# Reading a nanobody interface with a VWFA domain-containing protein

The target is a VWFA domain-containing protein from Burkholderiaceae, or possibly one domain of it: MGQNGRAGLRAQDLRFVREMPRHGVLHCFVLDCSGSMLAEERLALAKGLLIALFDRASAMRAEAALICFGGAGADVRFGPAVPRWWNERWLELVGGGGGTPFAAGIRCAAQLLSSAAKRKPAQQRWLWILTDGRTTDQAARPVHADEVVFVDFEHGTIRMGRCEKTAQAWGARRFTPEELIG

The starting nanobody: QVQLVESGGGLVQAGGSLRLSCAASGFTVSSYTMGWYRQAPGKQRELVAAIYGDGGTVYGDSVKGRFTISRGNAKNTVYLQMNSLSVEDTAVYYCARDNGLLLLMGGPGVKVYWGQGTQVTVSS

Computed backbone of the complex, before any changes:
């Protein structure tokens, strides 16, 4: 791809940043659909990021799965399967409710990852948690997640830092949406 | 508006050291994933090292233990310390602001901002 807006760059064939796992990858995305995440700017950012993540998974022929959690609990909206396109209906009926059932979302992901591990033991399994961290409940790191990434939507003047704390406890990575979009 | 300017390249004897600098403007380096890439003649551009916003690092297999990526937040600059250089390290070295998705998931087709590059030549 050519260098947008940069003088002097002429050719660039990027080598893959990381070697592709030989036995495939599953990317399991858990989206916090609680009331605080439903603010217009956060929802738009989360949708844009998930579209980019799904497009990347499709381009790599990786499997993806999407789980949403909110006041009514958690459920699987897609996969695990190689995605072909983003479906706006995957986020339909995202209701805000009291609290954030983080534990329910993680439990749902743990079951999905456990089933994937039985079906494809050599597949690398990634868990992505997209949340602003405004939960009071806790969960254990799913044992079948080889890599865990928190995408921390918390910002503003008062920060609780729960994504940072949970990521540290799990030995997981943490990024902001802005860093991932680049 | 995003600009990346590499410096510090040159000619060095095998076994020697060089330190590359990448001065950034238009953004804060600690808020993004930053990387060093290199391209030898006739080869694809490859990752040398990257530093994530959280300070975590990743290195290409051929440079592990010899190269160190770091950043200076006061100067908004990313560094690559290169030790124990060999002829195989001869390349044009590029600083990049990476899309963090590219580094985490791999693969082509994600937008990346590049500098102009600085030549490193290792003589035997």
């Amino acid at each position: 791809m050519g260098q947008n807006g940069r003088a002097g760059l002429r050719a660039q064939d990027l080598r893959f940043v990381r070697e592709m796992p030989r036995h495939g990858v599953l990317h399991c995305f858990v989206l916090d659909c609680s009331g605080s995440m439903l603010a217009e700017e956060r929802l738009a950012l989360a949708k844009g990021l998930l579209i980019a993540l799904f497009d990347r998974a499709s381009a790599m022929r990786a499997e993806a799965a999407l789980i949403c959690f909110g006041g009514a609990g958690a459920d699987v909206r897609f996969g695990p399967a190689v995605p072909r396109w983003w479906n706006e209906r995957w986020l339909e009926l995202v209701g805000g409710g009291g609290g954030t059932p983080f534990a329910a979302g993680i439990r749902c992901a743990a079951q999905l990852l456990s089933s994937a591990a039985k079906r494809k033991p050599a597949q690398q399994r990634w868990l992505w948690i997209l949340t602003d961290g405004r939960t009071t409940d806790q969960a254990a790191r799913p044992v079948h997640a080889d890599e865990v990434v928190f995408v921390d939507f918390e910002h503003g003047t008062i920060r609780m830092g729960r994504c940072e704390k949970t990521a540290q406890a799990w030995g997981a990575r943490r990024f902001t949406p802005e860093e991932l979009i680049g | 508006q995003v600009q990346l300017v590499e410096s510090g390249g040159g000619l060095v004897q095998a076994g020697g050291s060089l330190r590359l600098s990448c001065a950034a403007s238009g953004f804060t380096v600690s808020s993004y994933t930053m990387g060093w890439y290199r391209q030898a003649p006739g080869k694809q551009r490859e990752l040398v090292a990257a530093i994530y916003g959280d300070g975590g690092t990743v290195y290409g297999d051929s440079v592990k233990g010899r190269f160190t990526i770091s950043r200076g937040n006061a100067k908004n600059t990313v560094y690559l310390q290169m030790n124990s250089l060999s002829v195989e390290d001869t390349a044009v070295y590029y600083c990049a602001r990476d899309n963090g998705l590219l580094l985490l998931m791999g693969g082509p087709g994600v937008k990346v901002y590049w500098g102009q590059g600085t030549q490193v030549t290792v003589s035997s």

The site includes the target's C-terminal stretch from Arg173 to Gly182, a helix bearing Leu53 and Arg56, the strand residues His27, Trp126 and Trp128, and a segment near the N-terminus.

Each mutant changes one nanobody residue and is compared with the parent, the best design so far. Numbering is sequential along each chain. All structures and outcomes are computed predictions, untested at the bench.

## 1. What happens when Tyr32 becomes Thr?

The mutant comes out far behind in the prediction. Tyr32, in CDR1, rests against target Glu179 and Gly182, whereas the Thr version cannot be placed reliably on the target. Lost packing may contribute, but the cause is uncertain.

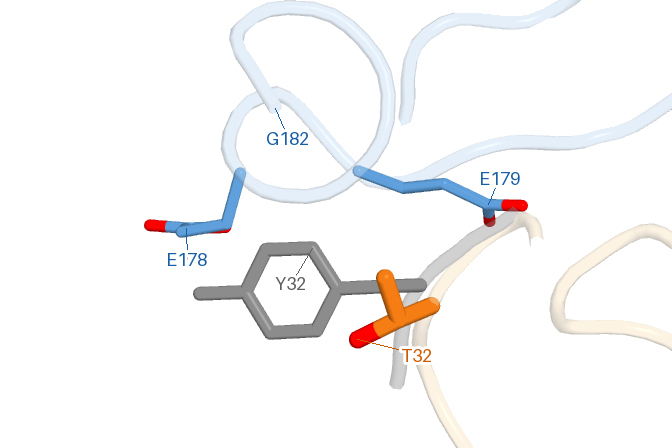
Tyr32 to Thr, overlaid on the parent's pose, with the old side chain gray, the new one orange, and target Glu178, Glu179 and Gly182 blue. Throughout, dashed lines are the polar contacts of just the one model drawn; only those that persist from model to model count as bonds in the text.

## 2. How does Tyr52 to Gly fare?

The modelled interface deteriorates sharply. This CDR2 ring lies against target Arg173 and Phe175. Glycine has no side chain to cover that surface, which may be why no dependable binding mode emerges.

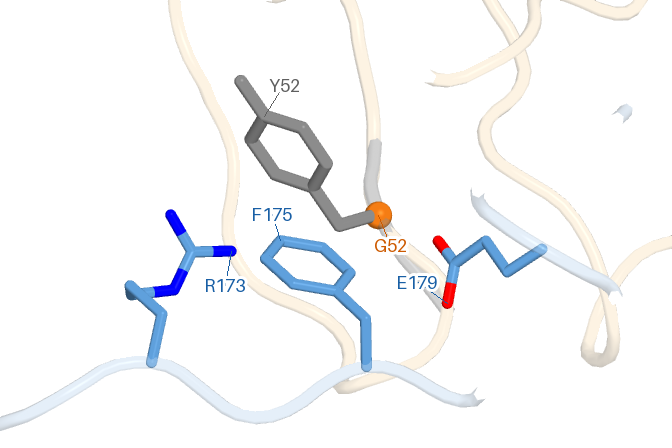
Tyr52 to Gly on the parent's pose, with target Arg173, Phe175 and Glu179.

## 3. What does Asp98 to Leu do?

It is predicted to stabilize the complex greatly, and Leu98 is carried forward. Both side chains only graze target Glu179 and Gly182, so direct contacts do not explain the gain. One possibility is that a nonpolar residue better supports the shape of CDR3.

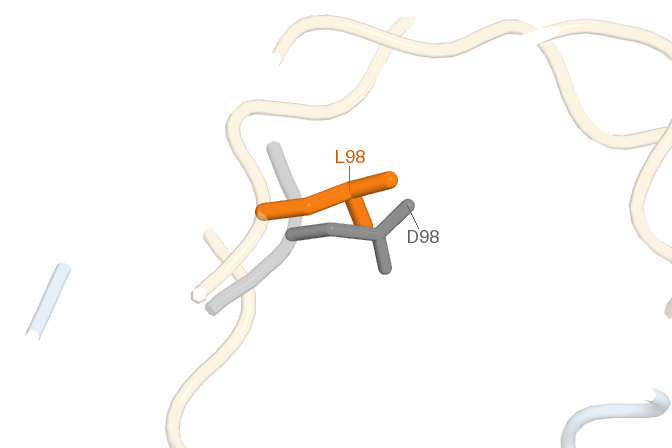
Asp98 to Leu, with no target residue near enough to draw.

## 4. What follows from Tyr32 to Ser?

The prediction is essentially level, and the parent stays. In this parent, Tyr32 packs against and hydrogen-bonds to target Glu178, while Ser merely brushes target Gly182.

The nanobody shifts, losing contacts that include Thr33's hydrogen bond to target Glu179. Possibly in compensation, its Leu101 meets target Ile181 and its Leu104 backbone bonds to target Arg18. The ring thus seems dispensable here, although Thr was tried in a different parent.

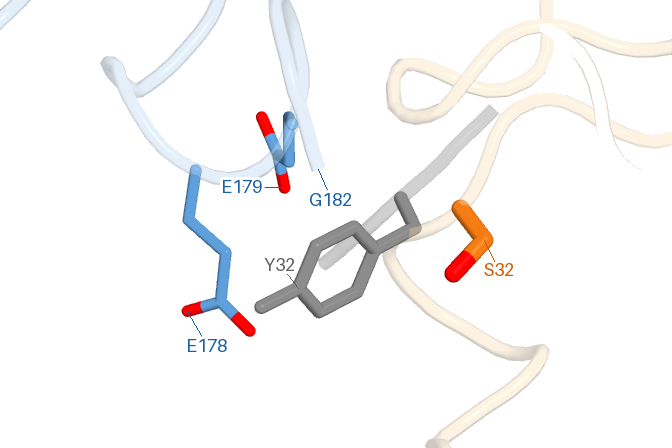
Tyr32 to Ser beside target Glu178, Glu179 and Gly182.

## 5. How does Leu101 to Tyr compare?

It is expected to hurt badly. Leu101, in CDR3, nestles among target Leu53, Arg56, Trp128 and Leu180, and shares a main-chain hydrogen bond with Leu180. Tyr reaches target Ile181 but loses that bond and the Trp128 contact as the pose moves, suggesting that the ring is too bulky.

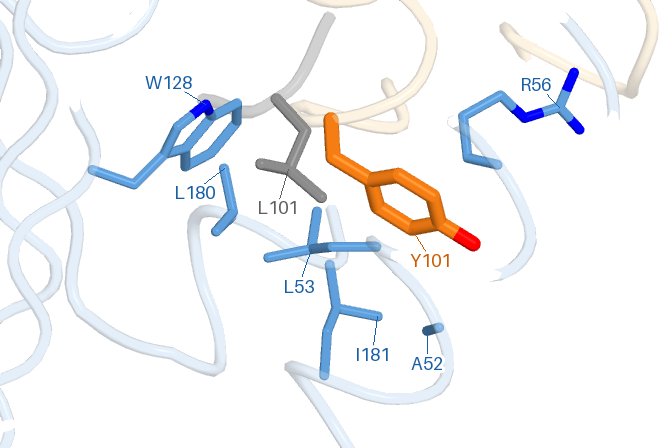
Leu101 to Tyr among target Leu53, Arg56, Trp128, Leu180 and Ile181.

## 6. What if Asp54 becomes Ser?

The change is predicted to destabilize the complex severely. Asp54, in CDR2, forms a salt bridge with target Arg173 and a hydrogen bond to the target's Arg174 backbone. Ser yields no trustworthy pose, plausibly because a neutral hydroxyl cannot replace the charge pairing.

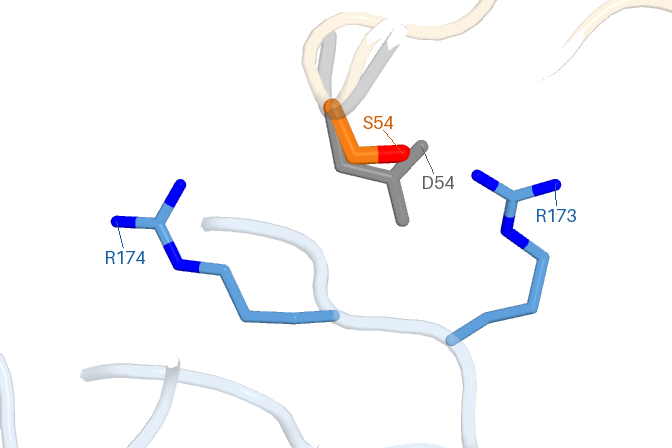
Asp54 to Ser on the parent's pose, with target Arg173 and Arg174.

## 7. Where does Arg97 to Gln land?

It lands far behind in the prediction. Arg97, in CDR3, only skims target Gly182, and Gln makes no lasting contact. The effect may be indirect: nanobody Gly100 loses its main-chain bond to target Leu180, and framework Asp61 approaches the like-charged target Glu19.

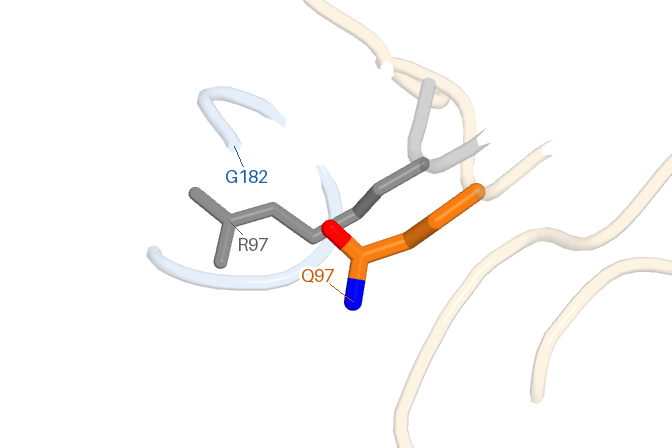
Arg97 to Gln near target Gly182.

## 8. What comes of Asp54 to Tyr?

The modelled interface deteriorates greatly. Tyr leans on target Arg174 but gives up Asp's salt bridge and hydrogen bond. Target Arg173 also loses contact with nanobody Tyr52 and meets nanobody Leu104 instead. Packing appears a poor substitute for an acid here.

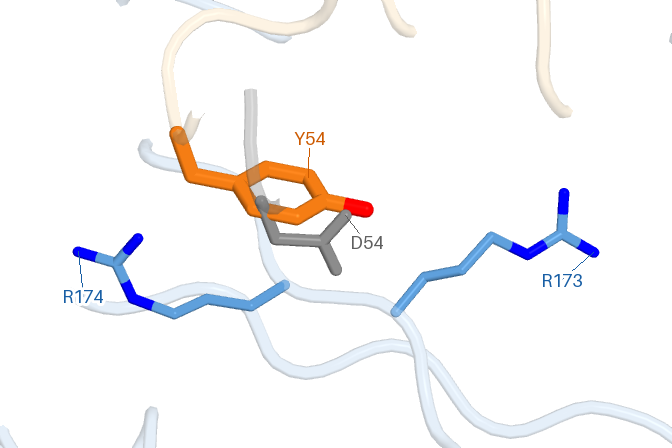
Asp54 to Tyr beside target Arg173 and Arg174.

## 9. What is the effect of Asn99 to Arg?

The mutant comes out ahead in the prediction and becomes the parent. Asn99, in CDR3, hydrogen-bonds to the backbone of target Leu180 and Ile181. Arg drops the Leu180 bond, keeps its hold on Ile181 and extends the packing to target Gly182. Its length and positive charge may suit this acidic end of the target.

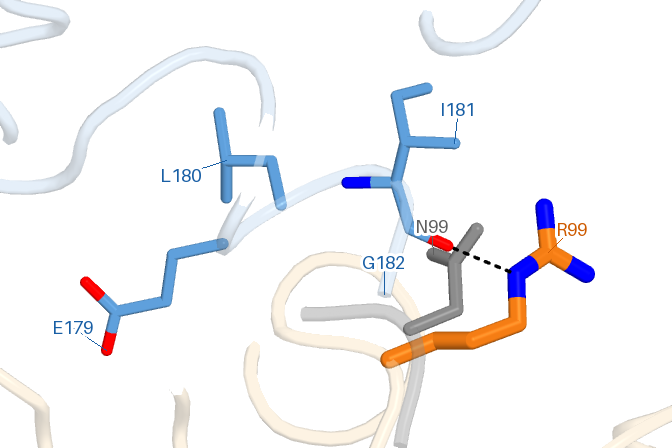
Asn99 to Arg along target Glu179, Leu180, Ile181 and Gly182.

## 10. How does Gly107 to Pro turn out?

It is expected to hurt considerably. Gly107 has only glancing contact with target Phe16, Arg56 and Met60, yet with Pro the pose becomes uncertain. Proline restricts the backbone and may prevent a turn that CDR3 needs.

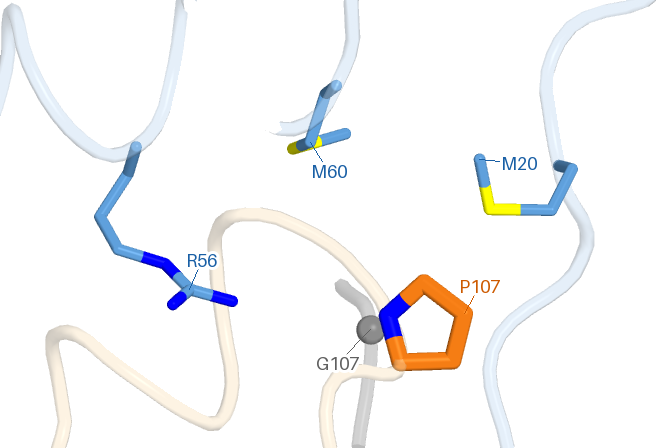
Gly107 to Pro near target Met20, Arg56 and Met60.

## 11. What does Tyr52 to Ala do?

This mutant falls far behind in the prediction and has no reliable placement. As with Gly, the likely problem is size, since a methyl group cannot span target Arg173 and Phe175 as the ring does.

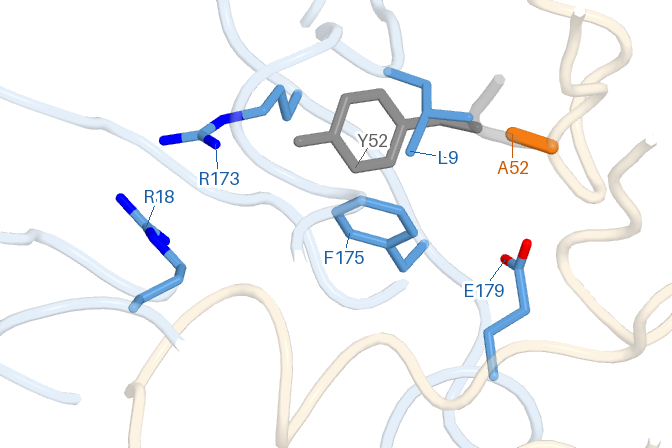
Tyr52 to Ala with target Arg173, Phe175 and Glu179.

## 12. What happens when Gly106 becomes Ser?

The change is predicted to destabilize the complex strongly. Gly106, in CDR3, scarcely meets target Arg56 and Met60. In the mutant, both Ser106 and neighboring Met105 gain backbone hydrogen bonds to target Arg56, but the pose shifts and framework Gln44 loses its bond to target Arg15. The rearrangement may cost more than the new bonds return.

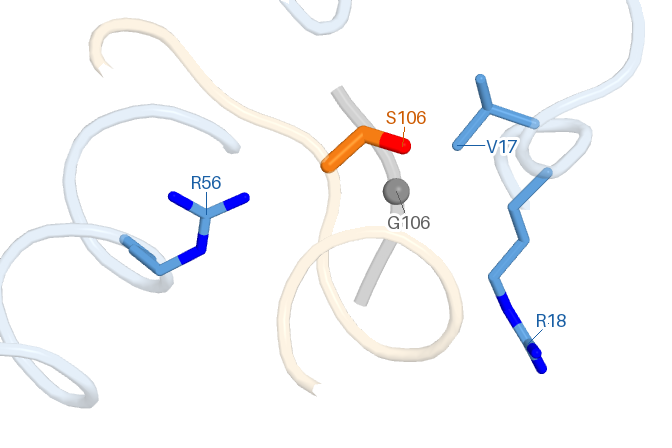
Gly106 to Ser near target Val17, Arg18 and Arg56.

## 13. How does Leu103 to Asp fare?

The modelled interface deteriorates severely, leaving no convincing pose. Leu103 makes only faint contact with target Arg18, which does not explain so large an effect. Its nonpolar side chain might help organize CDR3.

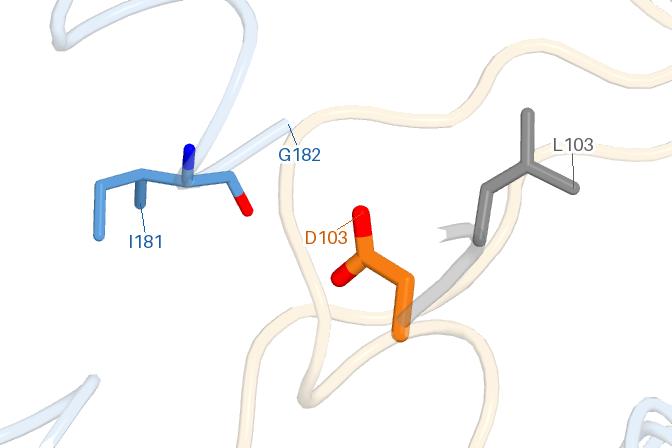
Leu103 to Asp on the parent's pose, with target Ile181 and Gly182.

## 14. What if Tyr52 becomes Leu?

Leu is expected to hurt greatly, and the nanobody's placement becomes doubtful. Hydrophobicity alone seems insufficient against target Arg173 and Phe175, whose flat groups may prefer an aromatic partner.

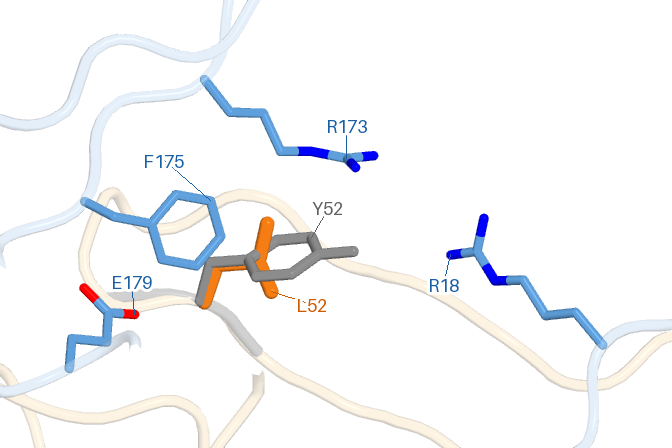
Tyr52 to Leu on the parent's pose, with target Arg173, Phe175 and Glu179.

## 15. How does Arg99 to Tyr compare?

It comes out behind in the prediction. Tyr still lies against target Ile181 and Gly182 but lacks the hydrogen bond to the Ile181 backbone that both Asn and Arg make. That loss may matter, though the pose also moves and contacts change elsewhere.

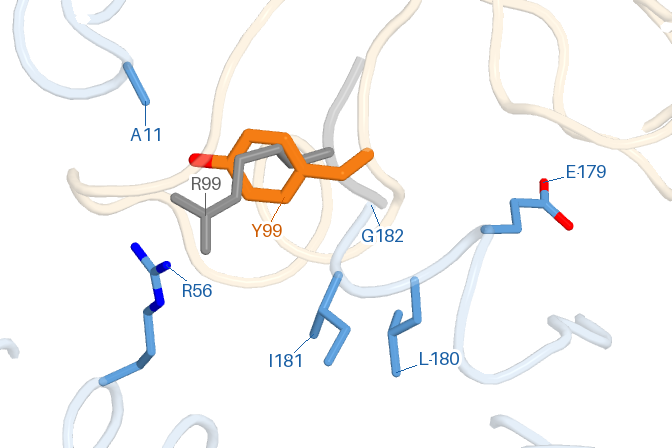
Arg99 to Tyr near target Arg56, Leu180, Ile181 and Gly182.

## 16. What does Tyr52 to Gly do in the current parent?

The modelled interface again deteriorates sharply, with no settled pose. Leu98 and Arg99 apparently cannot make up for removing the ring that covers target Arg173 and Phe175.

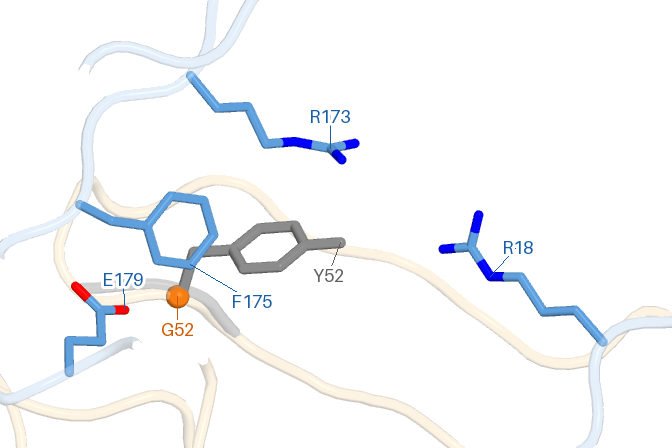
Tyr52 to Gly on the parent's pose, with target Arg18, Arg173, Phe175 and Glu179.

## 17. What follows from Asp54 to Glu?

The change is expected to hurt. Glu keeps the hydrogen bond to the target's Arg174 backbone and makes a salt bridge to target Arg173 that this parent's model lacks. However, the nanobody shifts, bringing its Lys111 near the like-charged target Arg6 and breaking its Gln44 bond to target Arg15. The charge seems suitable, but the extra length may displace the binder.

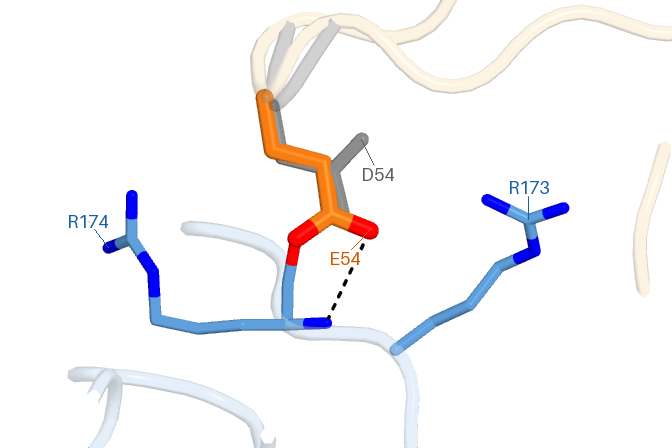
Asp54 to Glu, with the parent laid onto the new pose, beside target Arg173 and Arg174.

## 18. What comes of Leu102 to Asp?

The modelled interface improves, and Asp102 is kept. Leu102, in CDR3, hardly reaches target Phe16 and Arg56, whereas Asp forms a salt bridge with Arg56. This probably outweighs the costs to nanobody Arg99, which now sits near that same positive residue and loses its hydrogen bond to target Ile181.

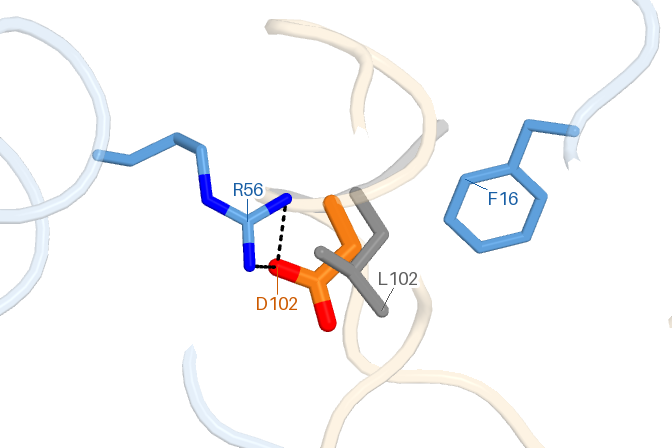
Leu102 to Asp beside target Phe16 and Arg56.

## Which design leads overall?

The best design combines Asp98 to Leu, Asn99 to Arg and Leu102 to Asp, and comes out far ahead of the start in the prediction, with a confidently modelled interface.

Its sequence: QVQLVESGGGLVQAGGSLRLSCAASGFTVSSYTMGWYRQAPGKQRELVAAIYGDGGTVYGDSVKGRFTISRGNAKNTVYLQMNSLSVEDTAVYYCARLRGLDLLMGGPGVKVYWGQGTQVTVSS

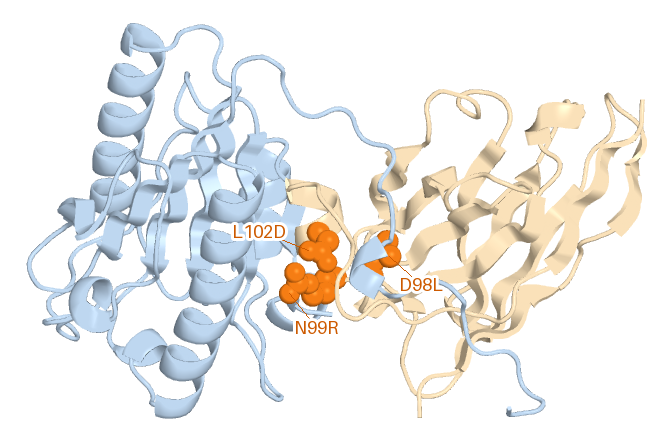
The final complex, with the target pale blue, the nanobody pale orange and side chains that differ from the start as orange spheres.

## What does this target want from a binder?

The predictions favor a hydrophobic CDR3 core: Leu101 against target Leu53 and Leu180, Leu104 against target Trp126, Trp128 and Phe175, and Met105 against target His27 and Trp128. Hydrogen bonds from nanobody Thr33, Gly53, Gly100 and Leu101 hold the target's Glu179–Leu180 segment. Of these binder positions, only 101 was varied.

Around that core, they favor an aromatic ring at 52, short acids at 54 and 102 facing target Arg173 and Arg56, and Arg at 99 beside the target's C-terminus. Leu is much preferred to Asp at 98 despite minimal contact.

They argue against smaller, nonaromatic residues at 52, neutral or longer ones at 54, and Tyr at 99 or 101. Position 32 tolerates Ser in one parent but not Thr in another. Arg97, Leu103, Gly106 and Gly107 are best retained, since light contact with the target does not mean a residue is free to change.